# Designing a minibinder against a Hymenobacter DUF1801 protein

The target is a DUF1801 domain-containing protein from Hymenobacter.

Target sequence: MSTTNGMTFNDFIAALPAERQQPAAEAWQLVRQAMPAGYTEHVGPKYLEFRVGKDMYIGLANQKGHLSLHVVPMYLMPALQEQLAAAAPKLKMGKGCVNFKKSEELPTEALSGLIAATLPADYAAKLQEVRGASRKKG

Starting binder sequence: QFIKRIIKIIKKVLAKNKKKKNNKSAAIIIILLLLAFPDEELTEEELEEELEFLIEAFGSFGEGIRRR

Modelled complex:
Amino acid sequence: MSTTNGMTFNDFIAALPAERQQPAAEAWQLVRQAMPAGYTEHVGPKYLEFRVGKDMYIGLANQKGHLSLHVVPMYLMPALQEQLAAAAPKLKMGKGCVNFKKSEELPTEALSGLIAATLPADYAAKLQEVRGASRKKG
Amino acid sequence: QFIKRIIKIIKKVLAKNKKKKNNKSAAIIIILLLLAFPDEELTEEELEEELEFLIEAFGSFGEGIRRR
Repeated sequence: MSTTNGMTFNDFIAALPAERQQPAAEAWQLVRQAMPAGYTEHVGPKYLEFRVGKDMYIGLANQKGHLSLHVVPMYLMPALQEQLAAAAPKLKMGKGCVNFKKSEELPTEALSGLIAATLPADYAAKLQEVRGASRKKG
Repeated sequence: QFIKRIIKIIKKVLAKNKKKKNNKSAAIIIILLLLAFPDEELTEEELEEELEFLIEAFGSFGEGIRRR
């Protein structure tokens, strides 16, 4: 699977506004350190991401007013979102996104645990379960 | 009222991203995922950002099955 279009991690970071470069790099280092083996890292024009095959697991994006970490397992398994929300009640988050301006806002242990919680085979199986359900008539 | 607000935002995001294949299937999955979650307070911009990510993450969700 192709992981780049000639764009590197450093290229992605350098393209960010100056004030967002360090927070983005620090947040992505937390992600890198927490990721289970078997996911692949990709650099795109909008997202830093980890995938299993073509399926995104986690992505980091620069938004107008903040940085976002998008954590797909939280969308698919709501208990994970509820666990993070309970552990970090001041964290600015949605159903599967975490919005931040400074890396200090990220709850390192809780977020690392959430990122590490779903091994690639389990995530792929969960995606197949969701994909199979959407194809069934019922 | 929350549901009406969410539907309005989903329609806006889908209109913005209608070039992507399988946007209709991805939109249904996104709507189901969002409706299954408890209420939360995001700005409209933050909801749009989250929905746009989900379209990107799931945009080819049904495409691989159809071609295989």

All structures and effects described here come from computation, and none has been measured by experiment.

## The binder's loops and third helix

Trial 1 makes E40P and I65R, and the prediction places the pair above the starting design. Both positions lie in binder loops. Position 40 has no stable contact before or after, and Arg65 gives up the packing of Ile65 against the target's Arg131. The pose shifts, and the contacts do not explain the gain. This variant becomes the working design.

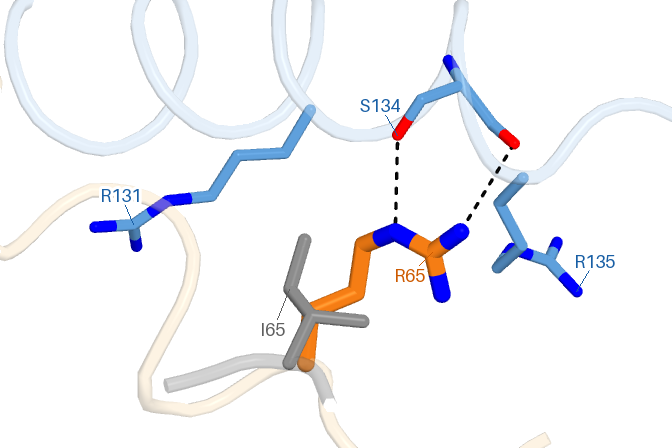
I65R near the target's Arg131, Ser134 and Arg135, with the old side chain in gray, the new one in orange and target residues in blue. The close-ups each come from a single predicted structure, whose polar contacts are dashed; the description keeps to bonds found in a majority of the models.

Trial 2 is the E52I, A57P variant, which is predicted to bind far worse and is dropped. In the binder's third helix, Glu52 only grazes the target's Tyr47, while Ala57 rests on its Met56. After the mutations, the binder cannot be placed reliably. Proline lacks the backbone NH that a helix needs, so a disrupted helix is a plausible cause.

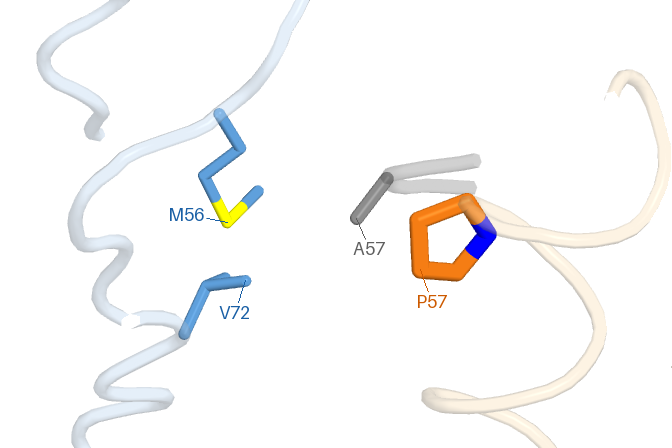
A57P beside the target's Met56 and Val72.

Trial 3 tests F37W and F53Y. The computed verdict is a loss, so neither is kept. The binder's loop residue Phe37 packs against the target's Pro78 and Lys95, with a backbone hydrogen bond to the latter; tryptophan retains only the Lys95 packing. In the third helix, Phe53 lies among the target's Tyr47, Met56, His70, Val72 and Tyr75. Tyrosine reaches Gly59 but loses Tyr75 and a backbone hydrogen bond to Tyr47. The pose shifts, perhaps to accommodate the larger side chains.

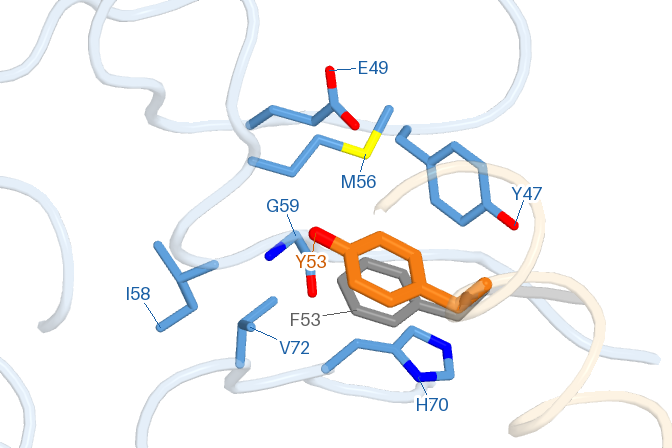
F53Y among target residues including Tyr47, Met56, Gly59, His70 and Val72.

## Around the target's Lys95, Asn99 and Lys46

Trial 4 changes the binder by L34M and A36P, and stronger binding is predicted. Neither old residue has a stable contact in the working design. Now Met34, in the second helix, packs against the target's Lys95, and Pro36 in the following loop brushes it. As the pose shifts, the binder's Leu33 gains a backbone hydrogen bond to Lys95 and its Phe37 reaches the target's Gln81, though its Glu50 loses some packing. Flexible methionine may suit the lysine's hydrocarbon stem, and proline may steady the loop. Both mutations are carried forward.

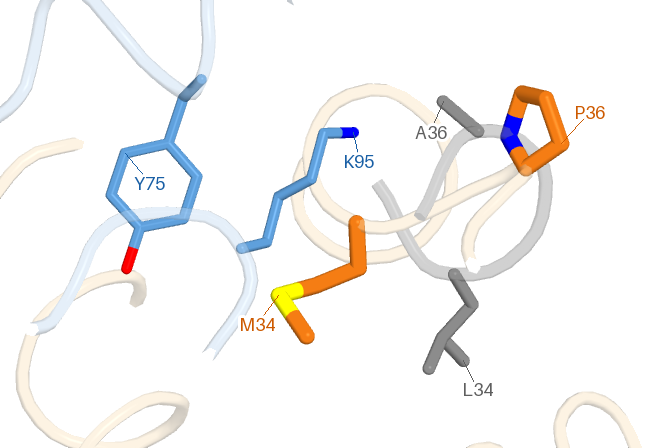
L34M and A36P near the target's Tyr75 and Lys95, with the old binder laid onto the new pose.

Trial 5 combines M34L, P40N and E46Q, and the prediction puts it far below the working design. The binder's restored Leu34 still packs against the target's Lys95, while Asn40 loses proline's faint contact with Met93 and Gly94. In the third helix, Gln46 stays against the target's His66 but lacks the hydrogen bond that Glu46 makes to Asn99. Losing the carboxylate or loosening the loop could each contribute. The set is discarded.

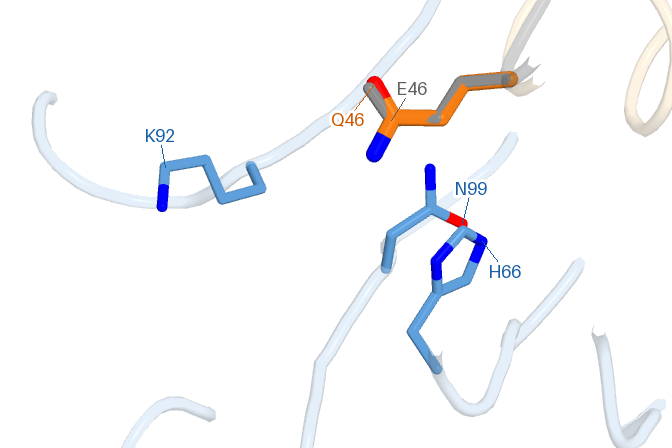
E46Q beside the target's His66, Lys92 and Asn99.

Trial 6, the I7L, E56D, E63R variant, is predicted to bind better and becomes the working design. Binder positions 7, in the first helix, and 63, in a loop, stay clear of the target. Asp56, in the third helix, does what Glu56 did: it forms a salt bridge with the target's Lys46, and both hydrogen-bonds to and packs against Tyr47. The shorter acid may hold these interactions with less flexibility, but the contacts show no clear reason for the gain.

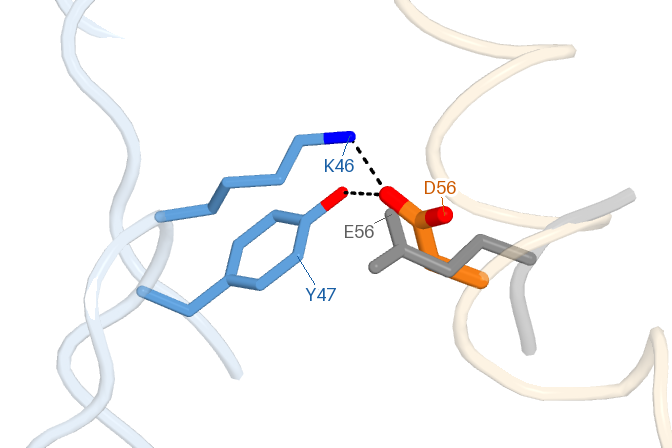
E56D beside the target's Lys46 and Tyr47.

## The binder's second helix and hydrophobic contacts

Trial 7 tests K16R, K24S and I28L. The computed verdict is a loss, and the working design stands. Binder positions 16 and 24, in the first and second helices, make no lasting contact in either form. In the second helix, Ile28 packs against the target's Ser134, whereas Leu28 meets Lys137 and the neighboring Ile29 picks up Val130 and Ser134. This rearrangement does not obviously account for the decline.

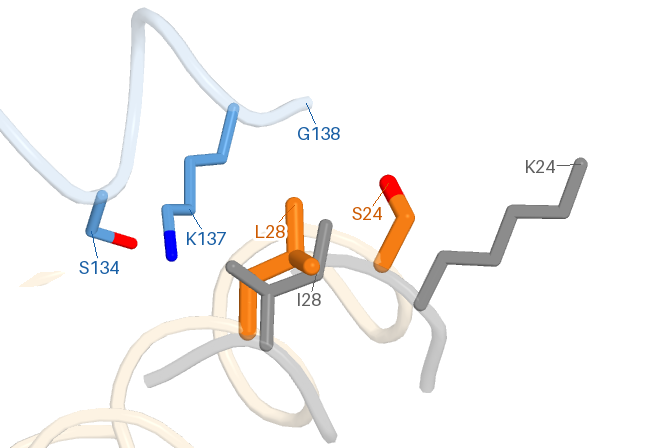
I28L and K24S, with the target's Ser134, Lys137 and Gly138.

Trial 8 changes the binder by F37L, L54Y and F58D. Predicted binding falls sharply, and the variant is set aside. The binder's Phe37 packs against the target's Gln81, Gly94 and Lys95, but leucine makes only a backbone hydrogen bond to Lys95. In the third helix, Tyr54 lies against the target's Tyr75 as Leu54 did, while Asp58 loses the packing of Phe58 on Val72 and Leu127. A small charged group is a poor match for that nonpolar patch, so the loss of either phenylalanine could matter.

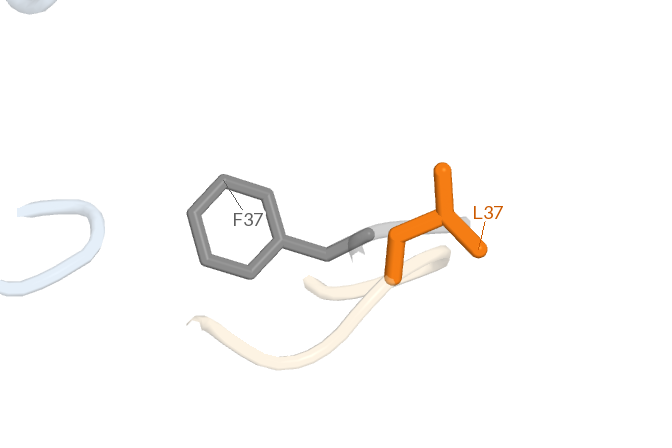
F37L, with the old binder laid onto the new pose and no target residue close enough to be drawn.

## Binder positions away from the contact surface

Trial 9 makes K19A, K24S and A27R, which the prediction places far below the working design; none is kept. Binder position 19 lies in a loop and positions 24 and 27 in the second helix, and none holds a contact before or after. Elsewhere, the binder's Leu32 leaves the target's Ser134 and its Leu33 leaves Tyr75, suggesting an indirect effect on how that helix sits.

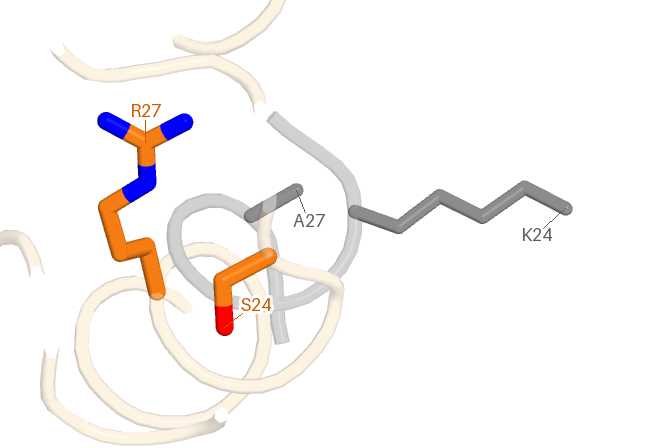
A27R and K24S, with the old binder laid onto the new pose and no target residue within drawing range.

Trial 10, the L14A, A15R, A27R variant, is expected to bind much worse and is dropped. Binder positions 14 and 15 belong to the first helix and, like 27, stay off the target. Even so, the binder's Phe37, Leu42 and Glu46 lose packing on the target's Gln81, Met93 and His66, respectively, while other contacts form. Trimming a leucine and adding bulky charges may disturb the binder's own fold.

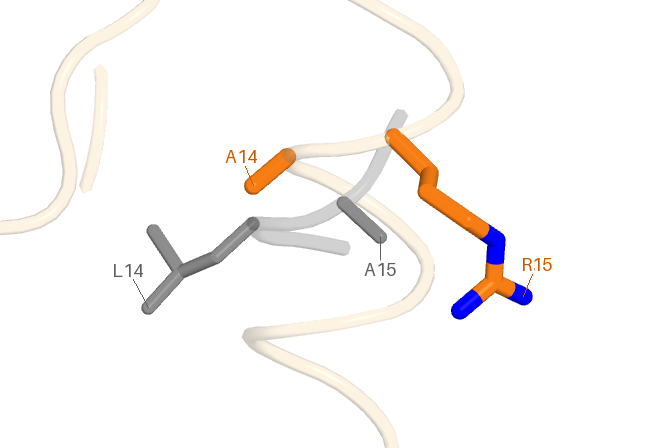
L14A and A15R, with the old binder laid onto the new pose and no target residue near enough to show.

Trial 11 tests K11R and A27R. The computed verdict is a large loss, leaving the working design unchanged. Neither binder position engages the target, yet the hydrogen bond from the binder's Glu46 to the target's Asn99 disappears. K11R preserves the charge in the first helix, so suspicion falls on the more drastic A27R.

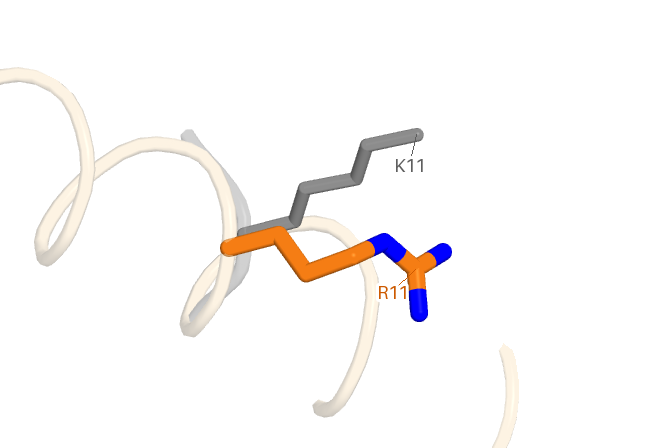
K11R, with no target residue close enough to be drawn.

## The third helix against the target's strands and loops

Trial 12 changes the binder by F37L, L42A and E50R. Much weaker binding is predicted, and the variant is discarded. The binder's loop residues Leu37 and Ala42 lose the packing of their larger predecessors along the target's Met93 to Lys95. Glu50, in the third helix, hydrogen-bonds to the target's Tyr75 and to the backbone of Lys95 and Gly96. Arg50 merely packs against His70, and the pose shifts. A carboxylate can accept hydrogen bonds from backbone NH groups, a role that arginine's side chain cannot fill, which probably contributes.

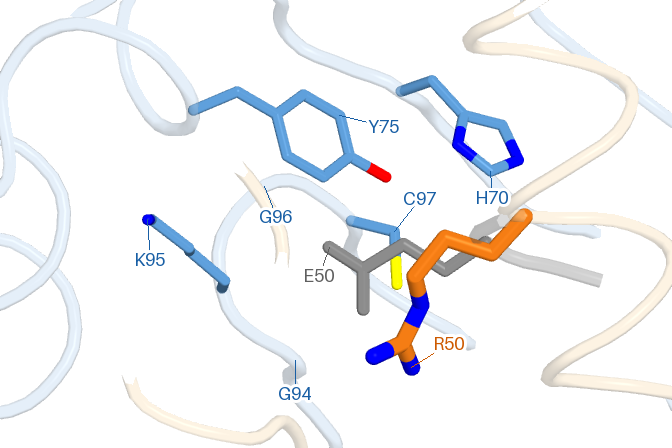
E50R beside the target's His70, Tyr75 and Gly94 to Cys97.

Trial 13 combines E49D, E52D and D56K, and the prediction puts it far below the working design, which stands. All lie in the binder's third helix. Asp49 still packs against the target's Gln63 but loses the hydrogen bond of Glu49 to His66, perhaps for lack of reach. Position 52 barely meets the target's Tyr47 with either acid. Lys56 packs against Tyr47 and Met56 but forfeits the hydrogen bond to Tyr47 and the salt bridge to Lys46, whose positive charge it now shares.

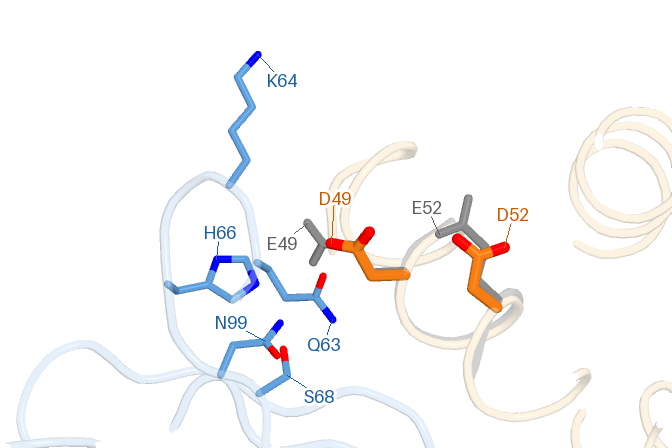
E49D and E52D, with target residues including Gln63, His66 and Asn99.

Trial 14, the F53D, F61Y variant, is predicted to bind far worse and is dropped. The binder's Asp53 forms hydrogen bonds to the target's Tyr47, Gln63 and His70, but gives up the packing of Phe53 on Met56 and Val72. In a binder loop, Tyr61 loses a marginal contact with the target's Ser134. The new hydrogen bonds probably cannot repay the cost of putting a charge where a hydrophobic ring sat.

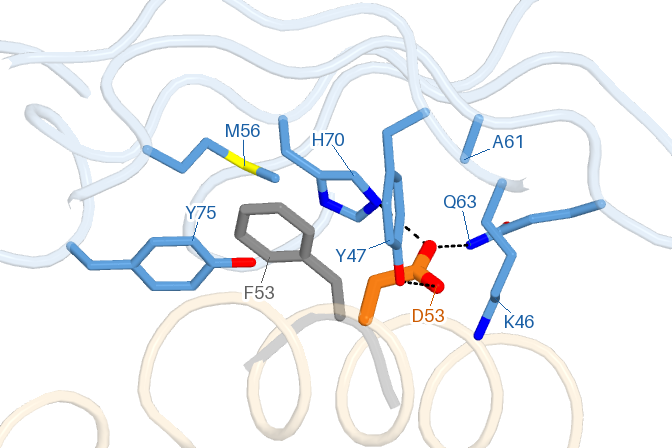
F53D among target residues including Tyr47, Met56, Gln63 and His70.

## The binder's N-terminus and second helix

Trial 15 tests Q1S and A27R. The computed verdict is a large loss, so neither is kept. Both binder positions remain off the target, but the binder's Phe37 and Leu42 lose their packing on the target's Gly94 and Met93. A mild change at the chain's tip seems an unlikely cause, which again points to Arg27.

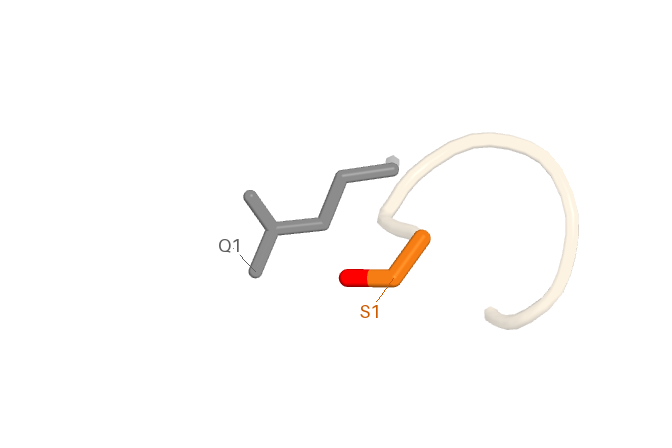
Q1S, with the old binder laid onto the new pose and no target residue within drawing range.

Trial 16 changes the binder by A27R and I28L. Predicted binding is severely impaired, and the pair is discarded. The binder's Arg27 makes no lasting contact, and Leu28 only skims the target's Ser134, where Ile28 packs. Every variant carrying A27R fares far worse, although it is never tested alone. Position 27 may need a small residue for the binder's own packing.

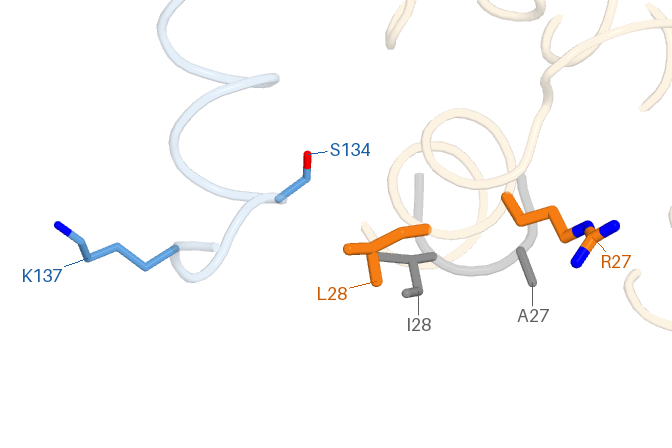
I28L and A27R, with the target's Ser134 and Lys137.

Trial 17 makes L33F, P36N and L54V, which the prediction places far below the working design; none is kept. The binder's Leu33 packs against the target's Tyr75 and hydrogen-bonds through its backbone to Lys95, whereas Phe33 does neither. Asn36 loses proline's light touch on Lys95, while Val54 remains against Tyr75. The pose shifts, possibly because the ring is too bulky or the loop less constrained.

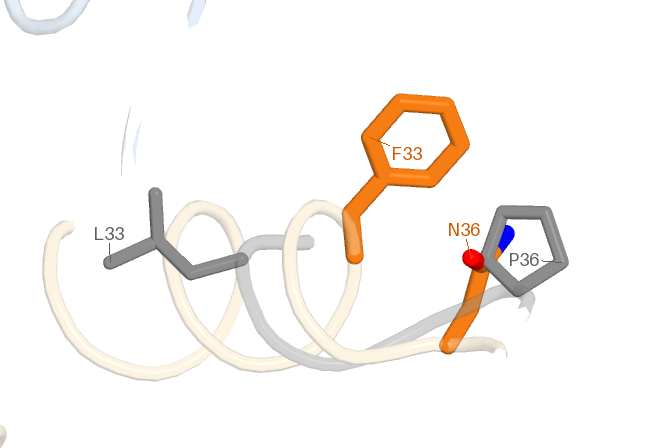
L33F and P36N, with the old binder laid onto the new pose and no target residue near enough to show.

## What this target wants from a binder

The best design is the one from trial 6, carrying I7L, L34M, A36P, E40P, E56D, E63R and I65R. It is predicted to bind far better than the start, with a confidently modelled interface.

Final binder sequence: QFIKRILKIIKKVLAKNKKKKNNKSAAIIIILLMLPFPDPELTEEELEEELEFLIDAFGSFGRGRRRR

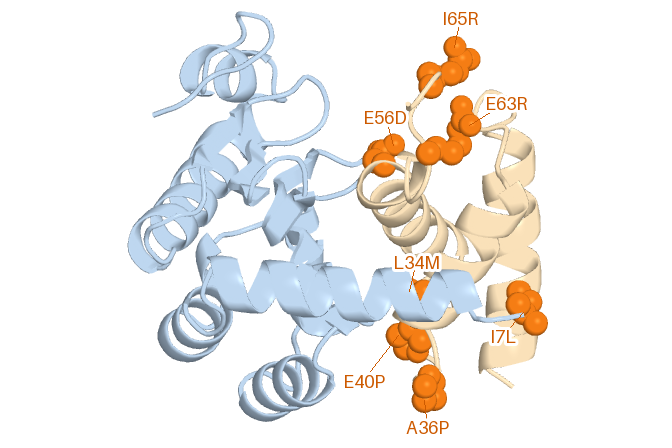
The whole final complex, with the target in pale blue, the binder in pale orange and side chains that differ from the start as orange spheres.

Because the mutations come in groups, the preferences at single positions are inferences. The predictions favor a hydrophobic face on the binder's third helix: Phe53 among the target's Tyr47, Met56, His70 and Val72, Leu54 against Tyr75, and Phe58 against Val72 and Leu127. Acidic side chains complete this helix. The binder's Glu46 pairs with the target's Lys92 and Asn99, Glu49 with His66, Glu50 with Tyr75 and the backbone of Lys95 and Gly96, and Asp56 with Lys46 and Tyr47.

Around the target's Tyr75 and its loop from Met93 to Lys95, the predictions favor the binder's nonpolar Leu33, Phe37 and Leu42, supported by Met34 and prolines at 36 and 40. The binder's Ile28 and Leu32 add packing at the target's Ser134.

The predictions argue against proline within the third helix, charges in place of Phe53 or Phe58, and positive residues at binder positions 50 and 56. They also discourage changing the size of Leu33 or Phe37, and placing arginine at position 27, even though that position makes no steady contact with the target.